Designing a minibinder against a Bacteroidota lipocalin-like protein

The target is a lipocalin-like domain-containing protein from Bacteroidota.

Target sequence: MLTVVAFTTMSCSEDDNNNNNNAAANLLAEELRNTAASGTWRVALYEDDGQNETSDYNGYAFTFAADGMLTATNGTNTVTGTWSVSVDSSSSNSSDDDGSDDSDDVDFNIFFASPPDFEELSDDWDIVSRTDTRIELIDISGGDGSIDYLTFVKN

Starting binder sequence: NKKRKKEELEEKFGEVLEQYISQGIILSEQMLRQIFSQFPDAGEQYYYKFKKMYRRQKRRKKKKKKLKQ

Every structure and outcome here is a computed prediction, with no affinity measurement behind it.

Step 1. What happens when K6→R in the binder's first helix is combined with K51→R in its third? Result: The variant ranks worse than the starting design. K6 forms salt bridges with the target's D124 and D139, and K51 with its E119, but with both arginines the binder cannot be placed reliably. Charge is conserved, so side-chain shape may matter, though neither substitution can be singled out.

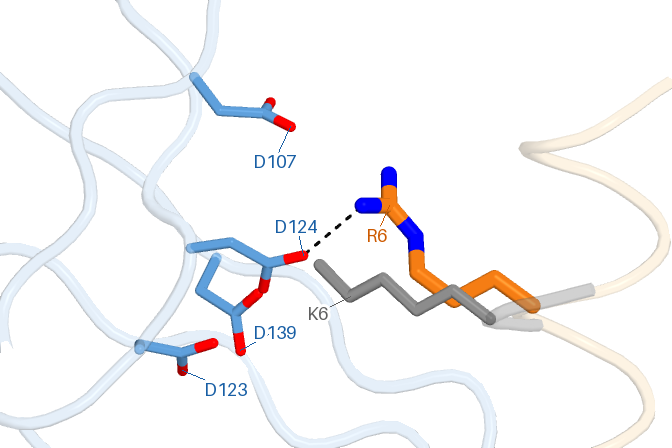
K6→R beside target D107, D123, D124 and D139, with the old side chain gray, the new one orange and target residues blue. The close-ups each come from a single predicted structure, whose polar contacts are dashed; the discussion ignores those that don't recur across predictions.

Step 2. How does K2→R, near the start of the first helix, fare? Result: It ranks about level with the starting design and is not kept. K2 has no consistent partner, whereas arginine lies against the target's loop residue D88 and forms a salt bridge with it. An exposed ion pair may add little, since water already solvates both charges well.

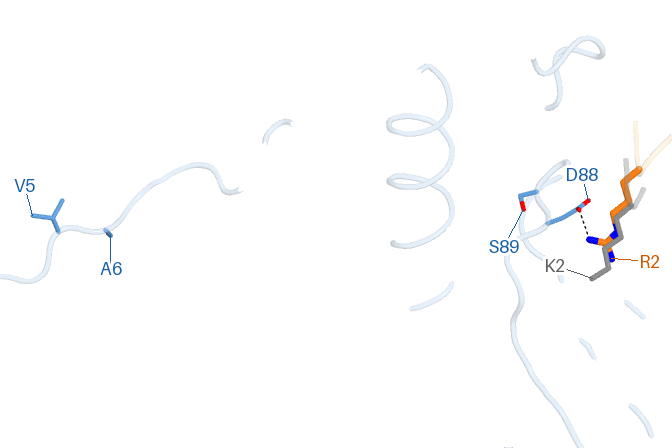
K2→R near target D88 and S89.

Step 3. What does R59→W do in the third helix? Result: The variant is expected to be a weaker binder than the starting design. R59 pairs with the target's D48, and with tryptophan the model settles on no dependable arrangement. A bulky, neutral ring is probably a poor replacement for a flexible cation facing a carboxylate.

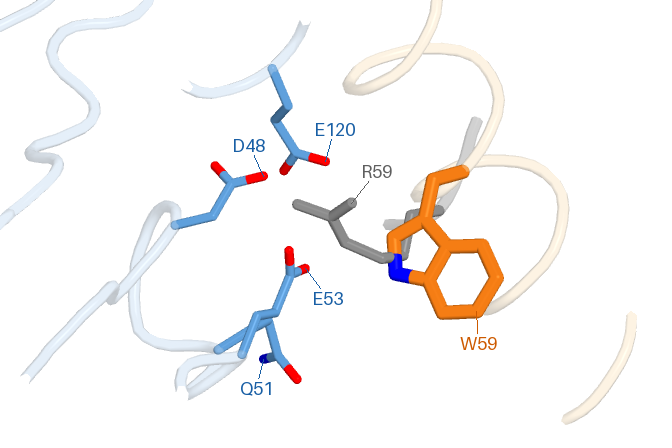
R59→W with target D48, Q51, E53 and E120.

Step 4. What about E10→Y in the first helix together with R56→A in the third? Result: This pair scores below the starting design. E10 hydrogen-bonds to the backbone of the target's G142. R56 forms salt bridges with target D48, D144 and D148, rests against D49 and hydrogen-bonds to S146. The variant's placement is uncertain. Alanine cannot supply that polar network, making it a plausible cause, but the tyrosine may also contribute.

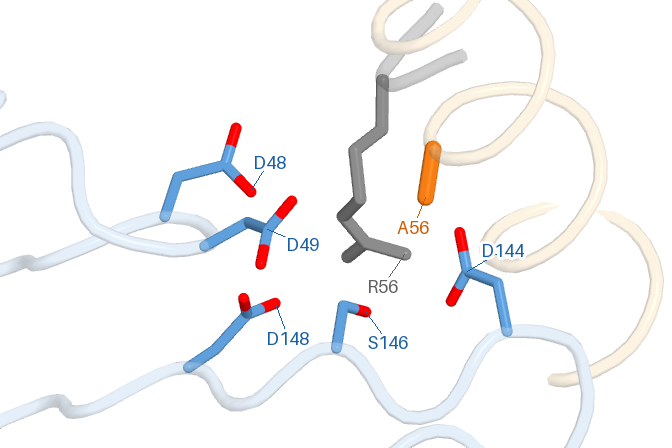
R56→A among target D48, D49, D144, S146 and D148.

Step 5. How does the third helix respond to Y48→A? Result: The variant ranks better and becomes the best design so far. The tyrosine lies against the target's F111 and E119, while alanine touches only E119. The binder's K49 also loses its salt bridge to target D124. These losses do not explain the gain, though a small side chain may let the helix sit more comfortably.

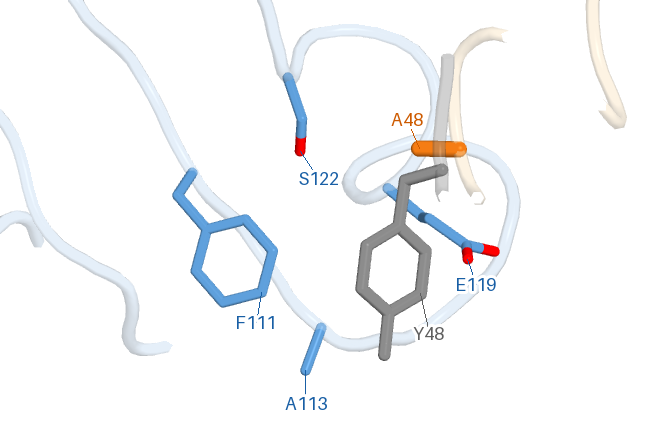
Y48→A beside target F111, A113, E119 and S122.

Step 6. What follows from N1→S at the binder's tip plus G14→Y in its first helix? Result: The variant is expected to be a stronger binder than the best design so far, and both substitutions carry forward. Position 1 only grazes the target, at S90 and S91 before and D88 after. G14 scarcely reaches target G143, whereas tyrosine lies against G143 and D144. Elsewhere in the binder, R60 gains a salt bridge to D144, M53 loses its packing against G143, and E10 comes close to the like-charged D139. A ring covering exposed loop backbone could help, as could replacing a helix glycine, but neither substitution is tested alone.

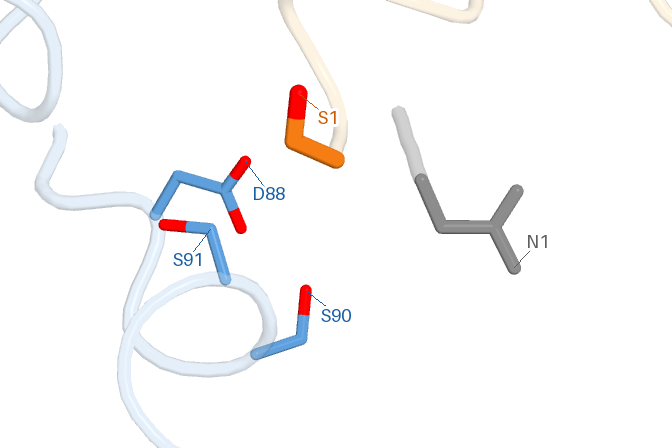
N1→S near target D88, S90 and S91.

Step 7. What comes of shortening a first-helix side chain with E10→D? Result: It scores below the best design so far. Aspartate keeps the hydrogen bond to the target's G142 backbone and adds contact with S141, but remains near the negative D139. Meanwhile the binder's K6 trades its salt bridges with target D123 and D139 for one with D126. That rearrangement, or aspartate's lower helix propensity, may account for the decline.

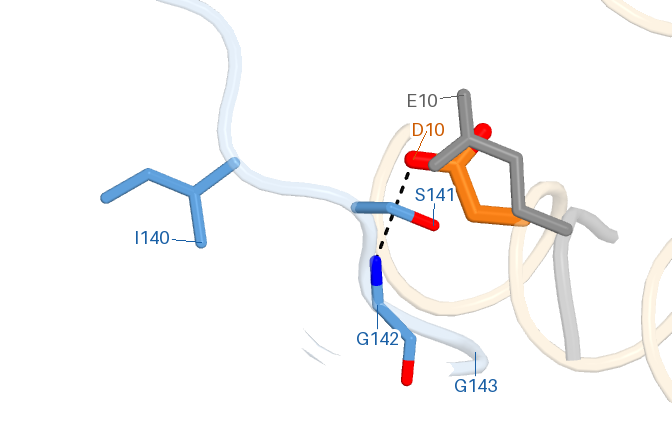
E10→D with target I140, S141, G142 and G143.

Step 8. How does E11→K in the first helix fare alongside A48→Y in the third? Result: The combination ranks worse than the best design so far. E11 rests against the target's G142 and G143, and lysine against G142 alone. The tyrosine regains contact with target F111, and the binder's K49 again pairs with D124, while its K6 loses the bridge to D123. Step 5 casts suspicion on the tyrosine, but this comparison cannot separate the substitutions.

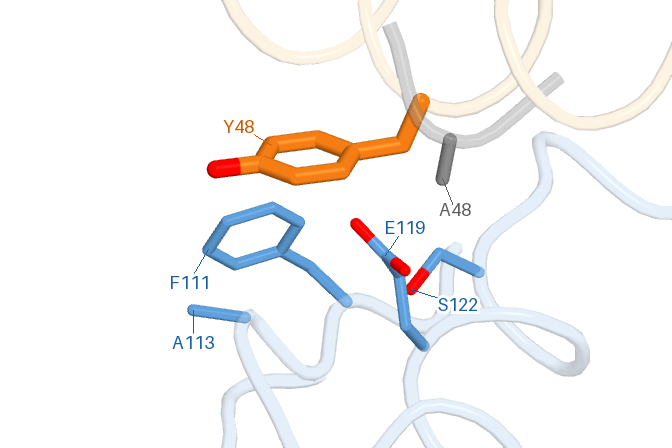
A48→Y beside target F111, A113, E119 and S122.

Step 9. What is the effect of R55→Q in the third helix? Result: A weaker binder is expected than the best design so far. R55 forms salt bridges with the target's D48 and E120, whereas glutamine finds no lasting partner. Polarity alone seems insufficient here, as glutamine lacks both the charge and the reach of arginine.

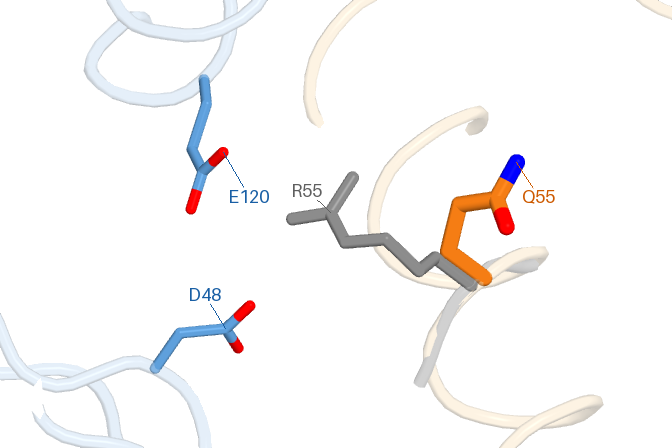
R55→Q with target D48 and E120.

Step 10. What if the first helix carries K6→D? Result: The variant scores far below the best design so far. K6 forms salt bridges with the target's D123 and D139 and a hydrogen bond to the D124 backbone. Aspartate loses these and puts a negative charge beside D124, and the binder's K2 loses its packing against target D88. Attraction has probably turned into repulsion.

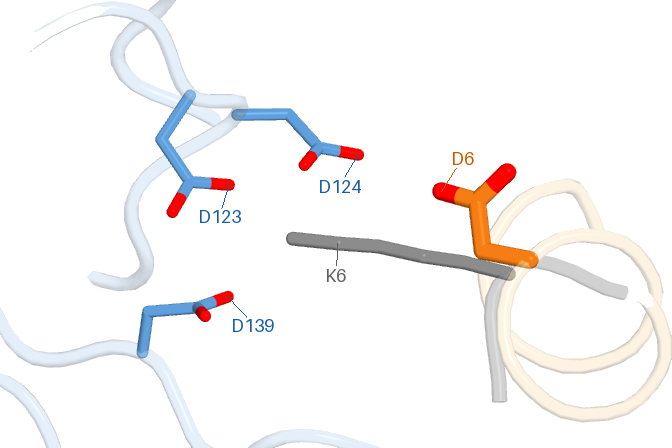
K6→D among target D123, D124 and D139.

Step 11. What does E44→P do to the third helix? Result: The ranking is essentially unchanged, so the best design so far stays. Both side chains lie against the target's F111, although the variant loses the contact of binder K2 with target D88 and the bridge from binder R60 to target D144. Proline often disrupts helices, but is probably tolerated here because it sits near the helix's beginning.

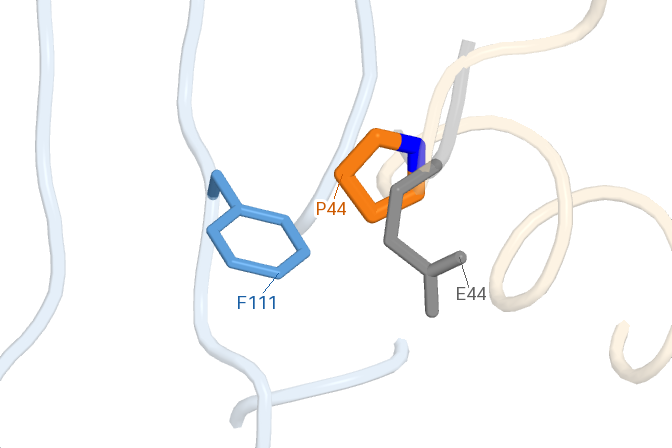
E44→P beside target F111.

Step 12. How about M53→T, midway along the third helix? Result: It scores about the same as the best design so far and is not adopted. Methionine only brushes the target's S141 and G142, and threonine makes no consistent contact. The binder's K2 gains a salt bridge to target D124 without evident benefit. Position 53 appears to contribute little to this interface.

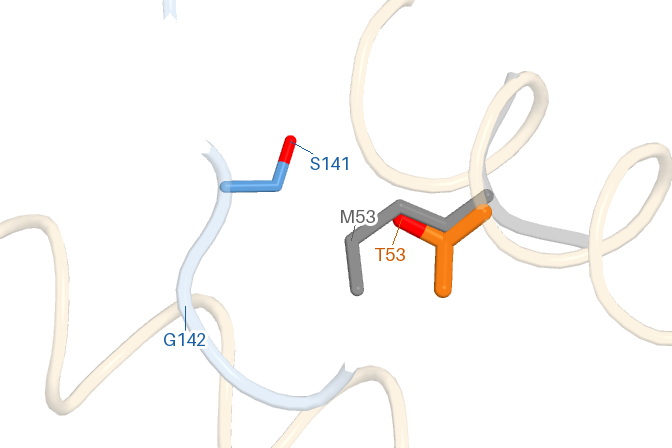
M53→T near target S141 and G142.

Step 13. What does A48→Y do on its own in the third helix? Result: It ranks worse than the best design so far. Tyrosine again adds target F111 to the contact with E119, and the binder's K49 regains D124. In the first helix, however, K3 loses its bridge to target D126, and K6 loses its bonds to D123 and the D124 backbone. The ring may seat the binder less favorably overall. With step 5, this shows alanine preferred in two backgrounds.

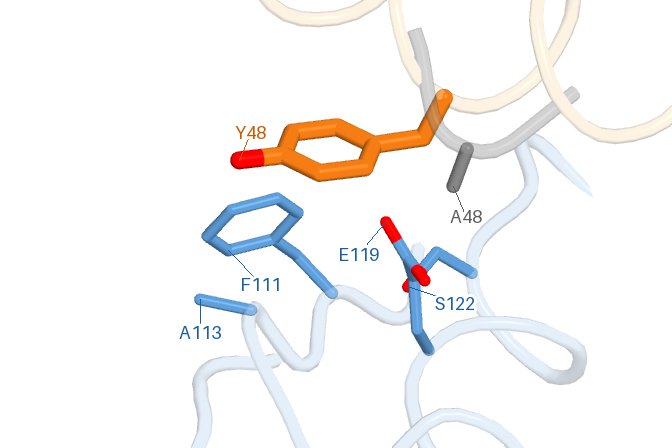
A48→Y with target F111, A113, E119 and S122.

Step 14. How does K52→R, in the middle of the third helix, compare? Result: The variant is expected to be a far weaker binder than the best design so far. K52 hydrogen-bonds to the target's Y46 and E120 backbone, lies against D48 and E120, and forms a salt bridge with D148. Arginine merely grazes S122 and D124, and the binder shifts. Its K49, R55 and R59 find new acidic partners, while K2, K3 and K6 lose contacts. The site probably suits lysine's compact ammonium group better than a broad guanidinium.

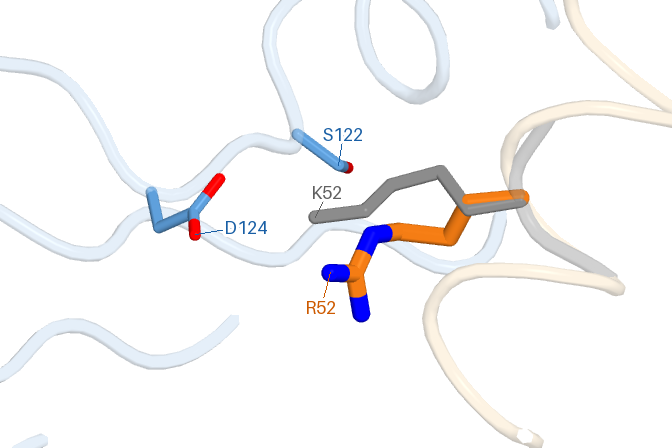
K52→R with target S122 and D124, the earlier binder overlaid on the variant's model.

Step 15. And what about K52→N at the same position? Result: This ranks far worse than the best design so far. Asparagine loses lysine's contacts with target Y46, D48, E120 and D148, only skimming D123 and D124 as the binder adopts a different orientation. Taken with step 14, this suggests that the site needs lysine's charge, length and shape together.

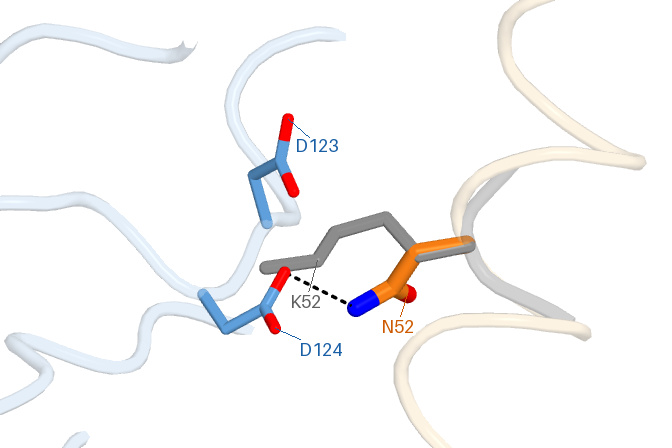
K52→N with target D123 and D124, the earlier binder overlaid on the variant's model.

Step 16. What happens with Y14→F in the first helix and R56→I in the third? Result: The pair scores far below the best design so far. Y14 covers the target's G143 and D144, while R56 bridges to D48 and D148 and hydrogen-bonds to S146. No trustworthy placement emerges for the variant. Phenylalanine removes only a hydroxyl, whereas isoleucine puts a hydrocarbon where a cation meets carboxylates. Losing R56 is the likelier cause, consistent with step 4, though neither step isolates it.

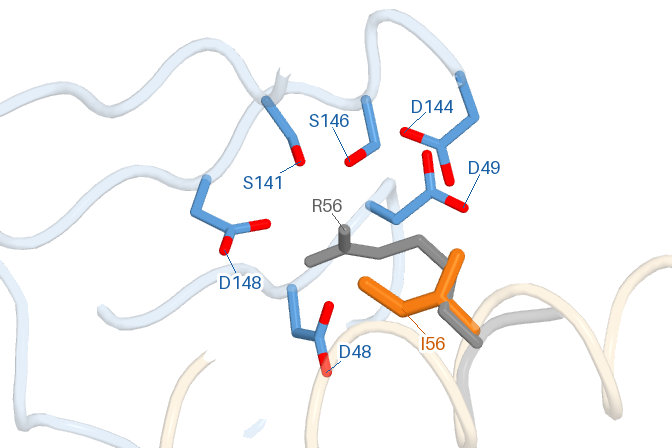
R56→I with target D48, D49, D144, S146 and D148, the variant overlaid on the earlier design's model.

Step 17. How does K2→M fare in the first helix? Result: It is expected to be a weaker binder than the best design so far. In this background, K2 lies against the target's D88, makes a backbone hydrogen bond with it, and forms a salt bridge with D107. Methionine keeps the D88 contacts but loses the bridge. Positive charge therefore seems useful, which fits arginine's even showing in step 2.

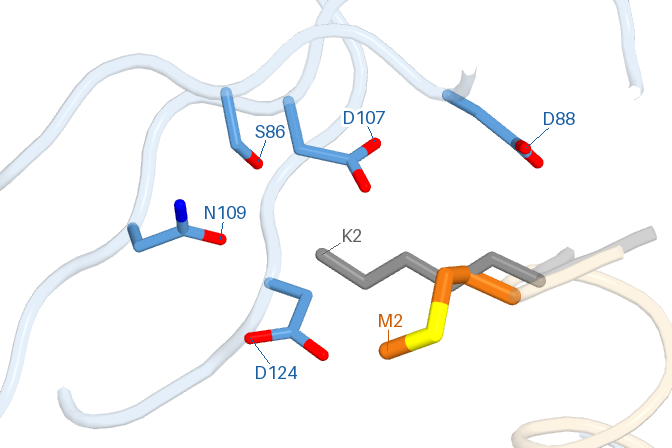
K2→M with target S86, D88, D107, N109 and D124.

Step 18. What does E11→K do by itself in the first helix? Result: It scores above the best design so far and is kept. Glutamate rests against the target's G142 and G143, which lysine only brushes. The binder's K2 gains a bridge to target D124 and K6 settles against that residue, while R55 loses its bridge to E120. Lysine forms no salt bridge itself, so the benefit may come from a better overall charge match with the acidic target. The decline in step 8 thus points to the tyrosine.

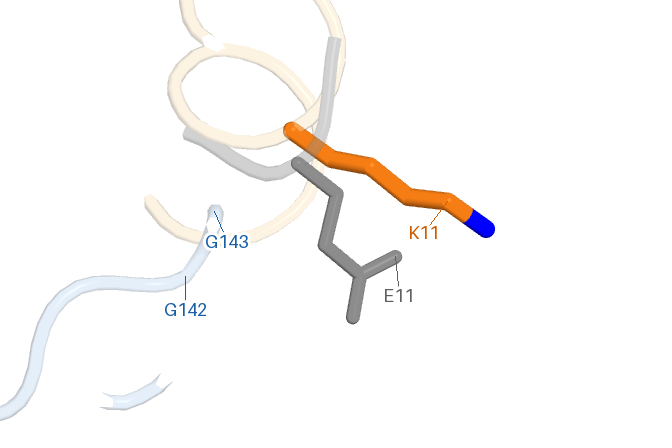
E11→K near target G142 and G143.

The overall best design carries N1→S, E11→K, G14→Y and Y48→A. It ranks far better than the starting design, and its interface is predicted with confidence.

Final binder sequence: SKKRKKEELEKKFYEVLEQYISQGIILSEQMLRQIFSQFPDAGEQYYAKFKKMYRRQKRRKKKKKKLKQ

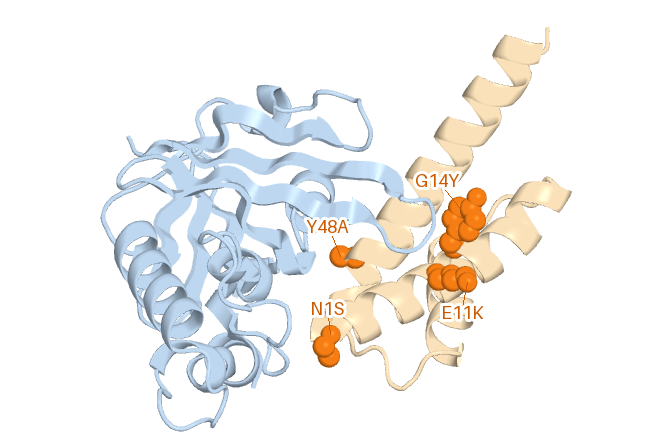
The final complex, with the target pale blue, the binder pale orange and side chains that differ from the start as orange spheres.

What does this target want from a binder? The predictions favor positive side chains along the first and third helices, facing the target's aspartates and glutamates. In the third helix they favor lysine specifically at 52, reaching target Y46, E120 and D148. They also favor arginine at 56, against D48, D49, S146 and D148, and at 59, against D48. R55 is preferred to glutamine, although its salt bridges vary between models. Binder K49, K51 and R60 add further ion pairs, but are not tested individually.

In the first helix, the predictions favor lysine at 6 for target D123, D124 and D139, and a positive residue at 2 near D107, with K3 bridging to D107 and D126. Along the target's G142–D144 loop, glutamate is preferred to aspartate at binder position 10, and lysine to glutamate at 11. Tyrosine at 14 covers this loop, though its benefit is seen only together with S1.

Position 48 does better with a small alanine than with tyrosine, while 44 and 53 tolerate the replacements tried. The predictions argue against a negative charge at 6, against neutral replacements for the interface lysines and arginines, and against assuming that arginine can always stand in for lysine.